The target is the gas vesicle accessory protein GvpU from Enterobacteriaceae, possibly just one domain of it: MSEEKEISTVLSRKITDADLSFCVNIANKHGANLGVTLFCKGIIITGMIISGKEYYDGVADSFGPKKDGVASLGDYFRQVGDAVYSQKDGDEEQEFPNNFIHLKDVKLSAGTSGFTPYNNAFLRLKVEEIDGHIIGIASV

The starting design is a 76-residue minibinder: GIKIEVNKDQVKIVFRFLFKELKKFERRLDKSNDEGKEEILRKASKLMSQAFRFISSLNISKDEIKKILKEVAEEQ

Structure prediction before any mutation:
């Protein structure tokens, strides 16, 4: 009986999500950016995959510089990025969360109308909520 | 219609990542006992399989992938 092969075939469809996790892992561990096209909740999203560190630093920077020793939302976001996504020195194996994908240079489309830039924004998405993906940047 | 742009740079990124991670595994191998070595080799094999499966899914010829691999290897 080939039931184990049929189960493996079903699980290989989950490997498509594992392929997104692989891309996220590259960004978090190496800082290198891959272009992707994502399908999520009826919207097509394109962008460059970035590390969680770059995402949280970018969001933190958007709040501007710290004022008069008062803690800011920017400080909070930077601390989260540092705590969760900072690389440790050395050869030790380090695992980053891969349940979220982070993007820059984001463009959105709600169908056939072309892509609109999501101006100067970073985007964080749950990998499990992505309906599908294509490696590469879609355009019209 | 919609056009998808995938280029040689994506393959280079994956190969650079692969070589960098394998180098880390190699250094850890040198410091590990027999049981630790077996686990490190298993992880390295899984990473290699993931990387080549991912690259094989891209619309790029095997000859071009081979050329890019040589290019990245010479960078190391």
């Amino acid at each position: 009986m080939s039931e184990e092969k049929e189960i493996s075939t079903v699980l290989s469809r989950k490997i498509t999500d594992a392929d997104l996790s692989f891309c996220v892992n590259i960004a978090n561990k190496h800082g290198a950016n891959l272009g992707v096209t994502l399908f999520c909740k009826g919207i097509i999203i394109t962008g460059m995959i970035i590390s969680g560190k770059e995402y949280y630093d970018g969001v933190a920077d958007s709040f501007g510089p710290k004022k008069d020793g008062v803690a800011s939302l920017g400080d909070y976001f930077r601390q989260v990025g540092d705590a969760v996504y900072s690389q440790k020195d050395g050869d030790e194996e380090q695992e980053f969360p891969n349940n979220f994908i982070h993007l820059k240079d984001v463009k959105l489309s709600a169908g056939t109308s072309g892509f609109t830039p999501y101006n100067n924004a970073f985007l964080r998405l749950k990998v499990e909520e992505i309906d599908g993906h294509i490696i590469g940047i879609a355009s019209v | 219609g919609i056009k998808i742009e995938v280029n040689k740079d994506q393959v280079k990124i994956v190969f650079r990542f692969l070589f960098k991670e394998l180098k880390k595994f190699e250094r850890r191998l040198d410091k590990s006992n027999d049981e630790g070595k077996e686990e490190i080799l298993r992880k390295a094999s899984k990473l290699m399989s993931q990387a080549f499966r991912f690259i094989s899914s891209l619309n790029i010829s095997k000859d071009e992938i081979k050329k890019i691999l040589k290019e990245v290897a010479e960078e190391q």

The site on the target combines a helix (D19, F22, C23, I26, H30), the stretch from A32 to G35, a strand and tail running from I134 to V140, and an acidic loop (D91 to E93). The binder meets it with an N-terminal loop, two helices and the loop after them. Every structure and outcome here is a prediction, and none rests on a binding measurement.

Mutations always refer to the binder. Each variant is compared with the parent sequence, meaning the best design so far.

Problem: Does E5→K + N7→T + Q10→E impair binding to the target?

Solution: No, predicted binding is left intact, and the parent sequence stays. Position 5 bonds to target I137 backbone to backbone, which may be why it tolerates a charge reversal. Position 7 makes no lasting contact either way, and E10 rests against target L34 as Q10 does.

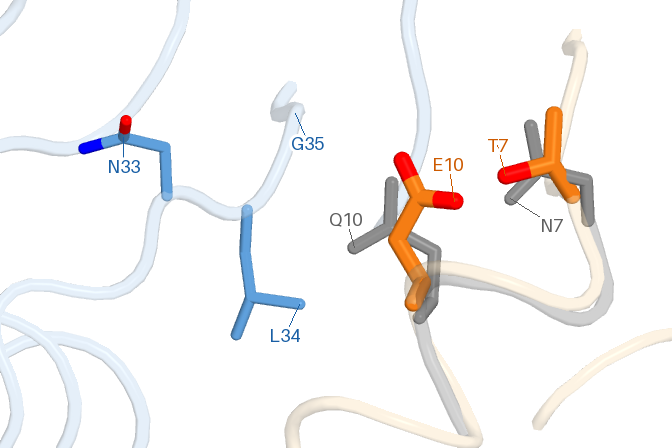
Q10→E and N7→T near target N33, L34 and G35, with old side chains gray, new ones orange and target residues blue. In every panel, a dashed line is a polar contact in that particular model; the text follows the consensus of the predictions, so the two can differ.

Problem: Q10→R + R53→E: good idea or bad idea for binding?

Solution: Bad idea; predicted binding drops sharply, and the variant cannot be placed reliably. In the parent sequence, Q10 touches target L34 and R53 forms a salt bridge with target D19. Glutamate at 53 could repel D19, though the bulky arginine at 10 may also contribute.

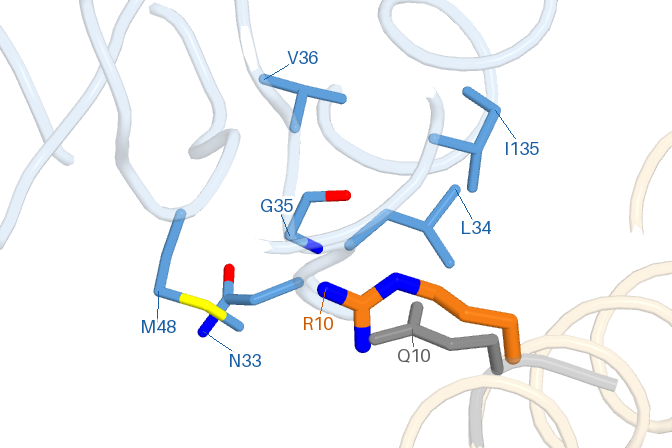
Q10→R, laid onto the parent's pose, with target N33, L34, G35 and I135.

Problem: Would Q10→E + E21→A + L58→A strengthen the binder's grip?

Solution: No, the modelled grip weakens. E10 adds a hydrogen bond to the backbone of target G35, but A21 gives up a faint contact with target K29, and A58 only grazes target I135, which leucine covers. Binder I13 also leaves target L34. Lost hydrophobic contact plausibly outweighs the new bond.

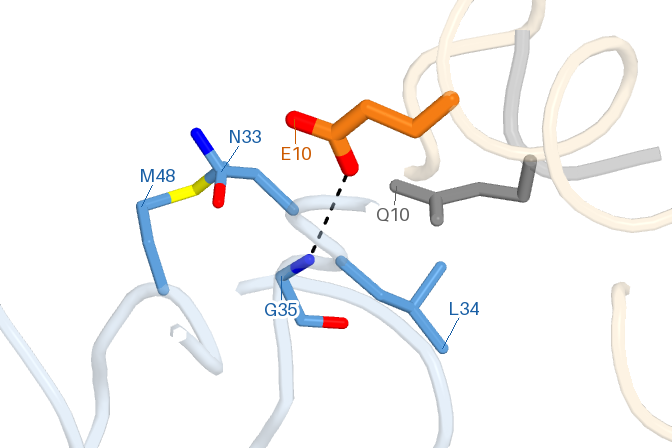
Q10→E beside target N33, L34, G35 and M48.

Problem: Does R27→K + Q50→A + F54→D impair binding?

Solution: Yes, severely in the prediction, which finds no dependable pose. Originally, R27 pairs with target D91, Q50 leans on target F22, and F54 nestles against target F22, C23 and I135. Burying aspartate in that greasy patch is likely costly, although its effect is not isolated.

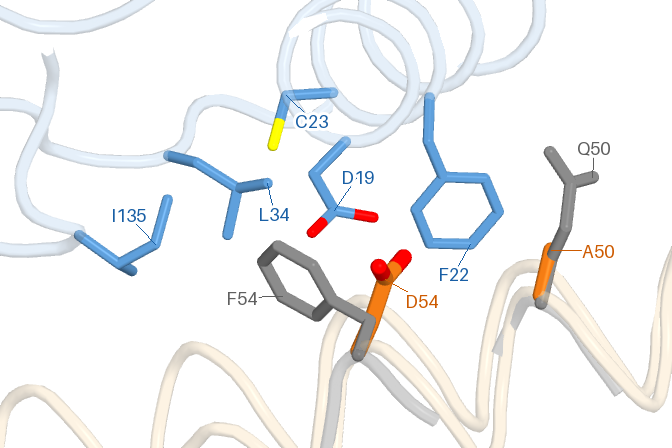
F54→D and Q50→A, laid onto the parent's pose, with target D19, F22, C23 and I135.

Problem: Is R16→K + A51→S + F54→K a good idea for binding?

Solution: No, computed affinity falls. Position 16 stays off the interface, and position 51 still just brushes target F22. K54 keeps the ring's contacts with target F22, C23 and I135 and adds a hydrogen bond to H133. Lysine's carbon chain may be a partial, but poorer, substitute for phenylalanine.

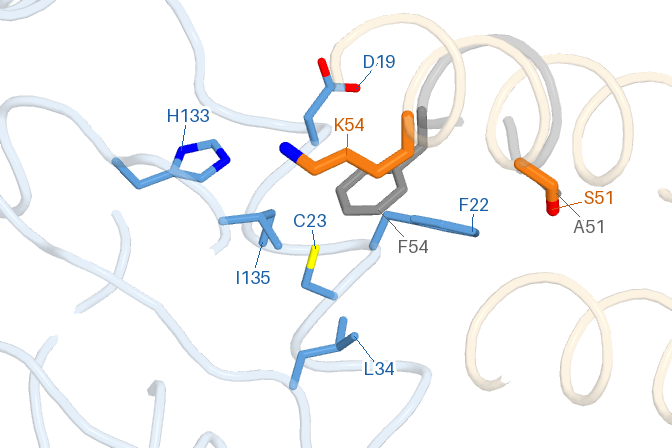
F54→K and A51→S among target F22, C23, H133 and I135.

Problem: Would I13→Y + A51→M + R53→H strengthen the grip?

Solution: No, predicted binding stays roughly where it is, so nothing is carried forward. Y13 trades target L34 for A32, M51 loses a faint touch on target F22, and H53 replaces the salt bridge to target D19 with a hydrogen bond. That salt bridge appears dispensable here.

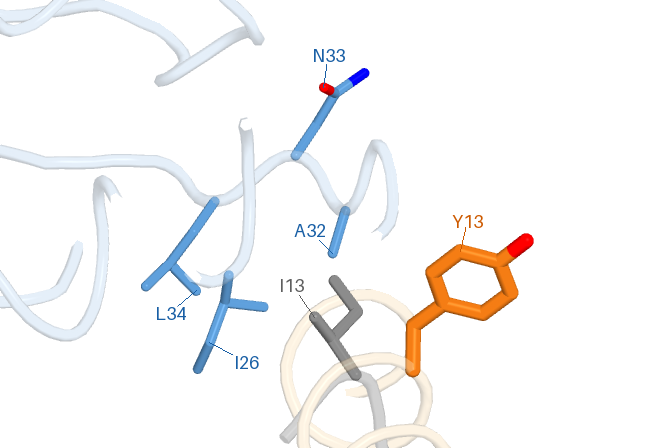
I13→Y near target I26, A32, N33 and L34.

Problem: Does Q10→N + E21→K + R27→Y impair binding?

Solution: Yes, predicted binding suffers badly, and no trustworthy complex emerges. The original residues meet target L34, K29 (faintly) and D91, respectively. Lysine at 21 might repel K29, and tyrosine cannot form arginine's salt bridge, but without a pose these remain guesses.

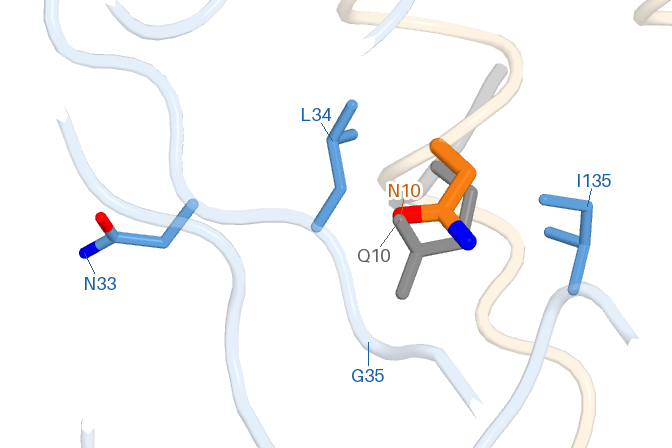
Q10→N with target N33, L34, G35 and I135.

Problem: L47→R + F54→S: good idea or bad idea?

Solution: Bad idea; expected binding plunges, and the binder's position becomes uncertain. Serine is probably too small and polar to cover target F22, C23 and I135 as F54 does. Arginine also introduces a charge where L47 skims F22.

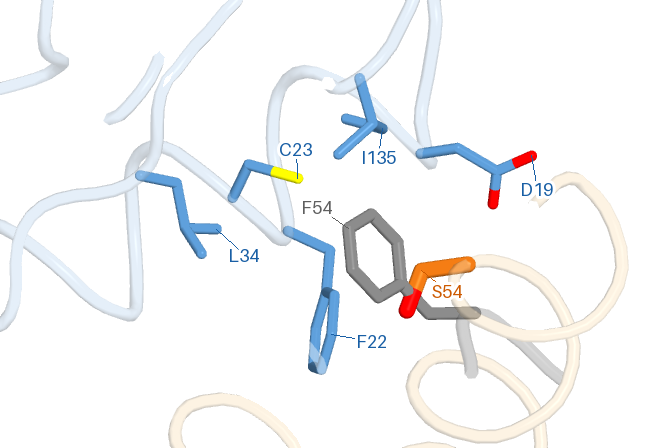
F54→S facing target D19, F22, C23, L34 and I135.

Problem: Would E5→R + F17→V + R53→N tighten the grip?

Solution: No, the predicted grip loosens. R5 keeps the backbone bond to target I137. V17 still meets target I26 and H30 but loses F22 and K29, while N53 leaves only a glancing contact in place of the D19 salt bridge. Valine may be too short for its spot on the target helix.

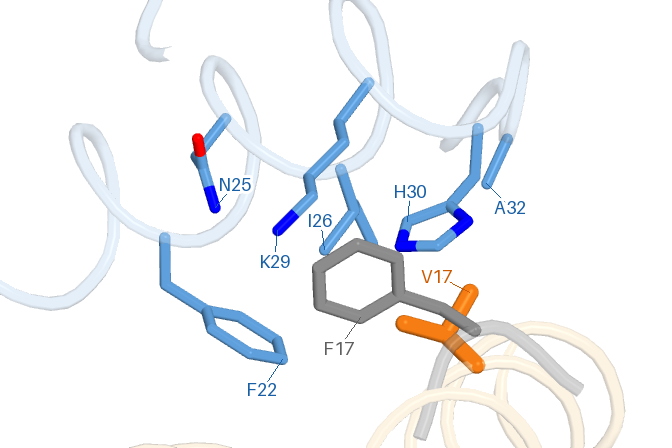
F17→V beside target F22, I26, K29 and H30.

Problem: Does E5→S + K24→E impair binding?

Solution: Yes, modelled binding is impaired. S5 gains an extra hydrogen bond to the backbone of target I137. However, E24 loses lysine's light touch on target D91, and the salt bridge from binder R27 to D91 disappears. A new negative charge probably sits badly near the acidic loop.

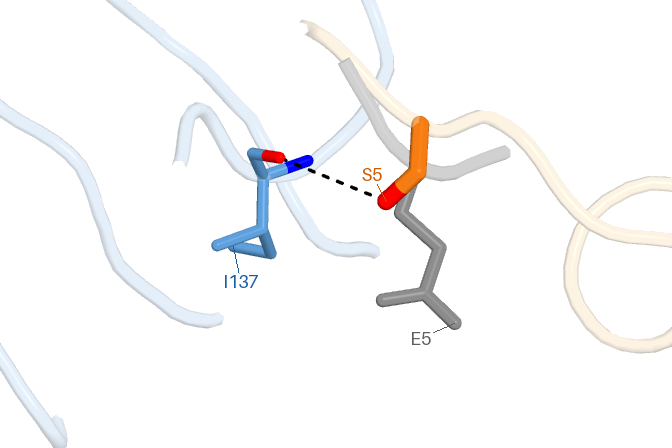
E5→S next to target I137.

Problem: Is I2→H + Q10→N + I13→F good or bad for binding?

Solution: Bad; predicted affinity declines. H2 loses slight contacts with target A138 and S139, N10 reaches target I135 as well as L34, and F13 moves from L34 to A32. Tyrosine makes the same move in a variant with no predicted loss, so these contacts do not settle the cause.

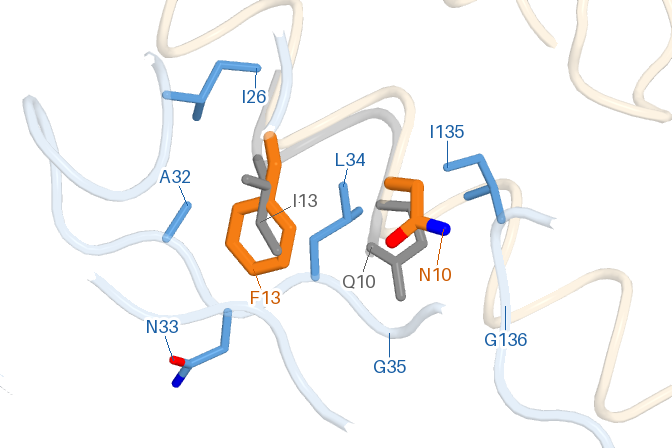
I13→F and Q10→N with target A32, N33, L34 and I135.

Problem: Would V6→I + I13→V + L58→I strengthen the grip?

Solution: No, it weakens the computed grip. I6 makes fuller contact with target I135 and V13 keeps target L34, but I58 lets go of I135. Isoleucine branches closer to the backbone than leucine does, so shape may matter at 58 as well as hydrophobicity.

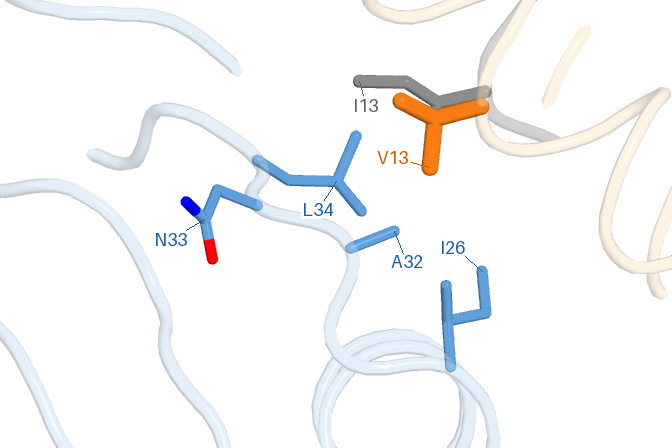
I13→V near target I26, A32, N33 and L34.

Problem: Does K3→W + Q10→E impair binding?

Solution: No, it improves predicted binding, and this variant becomes the parent sequence. W3 keeps the backbone bond to target S139 and also lies against that residue. E10 touches target I135 as well as L34, and binder N7 gains a hydrogen bond to the I135 backbone. The N-terminal loop seems better seated. Q10→E brings no gain in its earlier combinations, which hints at a role for tryptophan without isolating it.

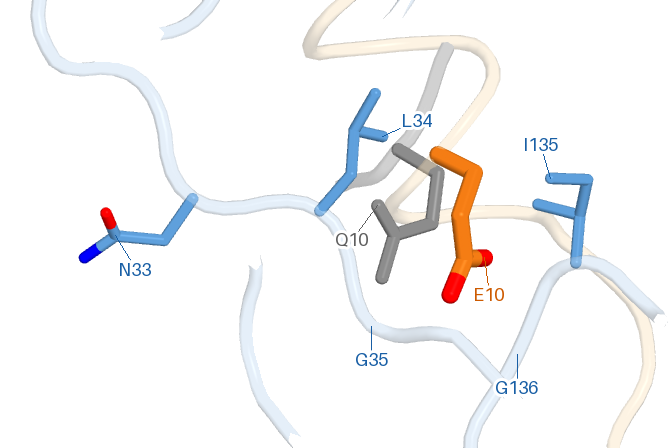
Q10→E among target N33, L34, G35, I135 and G136.

Problem: I4→V + E21→L: good idea or bad idea?

Solution: Bad idea; predicted binding drops and the binder shifts. V4 keeps target I134, G136 and A138 but loses side-chain contact with I137. In the current parent sequence, E21 hydrogen-bonds to target H30, which leucine's side chain cannot do. Binder N7's bond to target I135 goes too. Either mutation could be responsible.

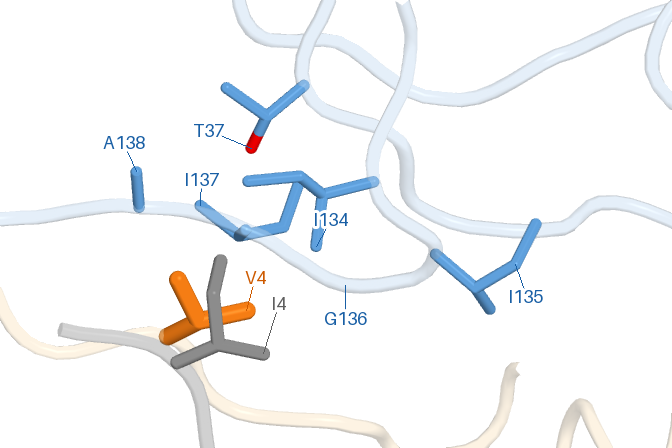
I4→V against target I134, G136, I137 and A138.

Problem: Would L47→T + L58→K strengthen the grip?

Solution: No, the modelled grip is far weaker. T47 skims target F22 just as leucine does, but K58 scarcely reaches target I135, and binder F54 loses target D19 and F22. Replacing two leucines with polar residues probably unsettles this hydrophobic patch.

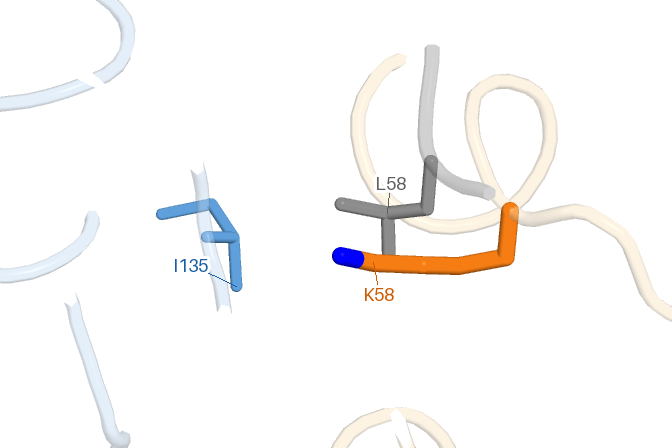
L58→K beside target I135.

Problem: Does E5→K + V6→T + F17→M impair binding?

Solution: No, predicted binding improves, and all three mutations join the parent sequence. Positions 5 and 6 have no persistent target contact before or after. M17 keeps target I26 and H30, gives up F22 and K29, and gains A32, while binder V14 and F54 both pick up target L34. Flexible methionine may let the helices settle closer, though the credit belongs to the combination.

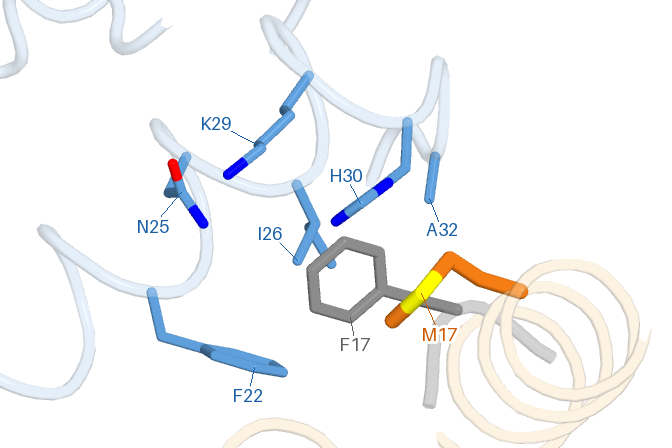
F17→M with target F22, I26, K29, H30 and A32.

Problem: Is I4→V + E10→M + E21→M a good idea for binding?

Solution: No, expected binding falls steeply, with no credible bound arrangement. The mutations shorten the side chain lying on target I134, G136 and A138, replace the glutamate against L34 and I135, and remove the carboxylate that bonds to H30. Their separate costs are unknown.

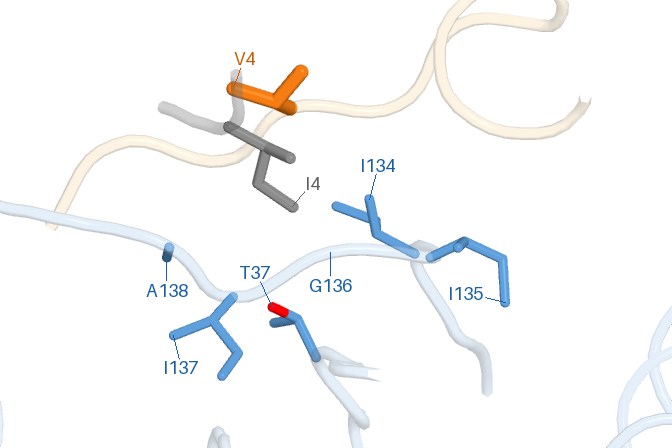
I4→V near target T37, I134, G136 and A138.

The best design overall carries K3→W + E5→K + V6→T + Q10→E + F17→M. It has a confidently modelled interface and is predicted to bind far better than the starting design: GIWIKTNKDEVKIVFRMLFKELKKFERRLDKSNDEGKEEILRKASKLMSQAFRFISSLNISKDEIKKILKEVAEEQ

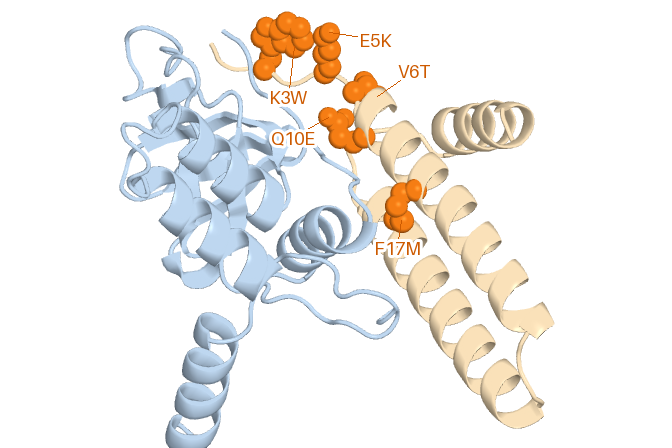
The whole final complex, with the target pale blue, the binder pale orange and side chains that differ from the start as orange spheres.

What does GvpU want from a binder? Because mutations come in groups, the answer rests on patterns. The predictions favor a hydrophobic center, with phenylalanine at binder position 54 against target F22, C23, L34 and I135, and leucine at 58 against I135. Every variant replacing either fares worse. On the first helix, they favor nonpolar I13 and V14 around target L34, a long, flexible methionine at 17 against I26, H30 and A32, glutamate at 10 beside L34 and I135, and glutamate at 21 to bond with H30.

Along the target's last strand and tail, the predictions favor tryptophan at 3, isoleucine at 4, and hydrogen bonds from binder W3 and N7 to target S139 and I135. Position 5 appears tolerant. Positive side chains, such as binder R28 and K43, suit target E92 and E93. The changes to avoid, on this computed evidence, are small or charged residues at 54 and 58, valine at 4 or 17, loss of E21, and new negative charge facing target D19 or the acidic loop.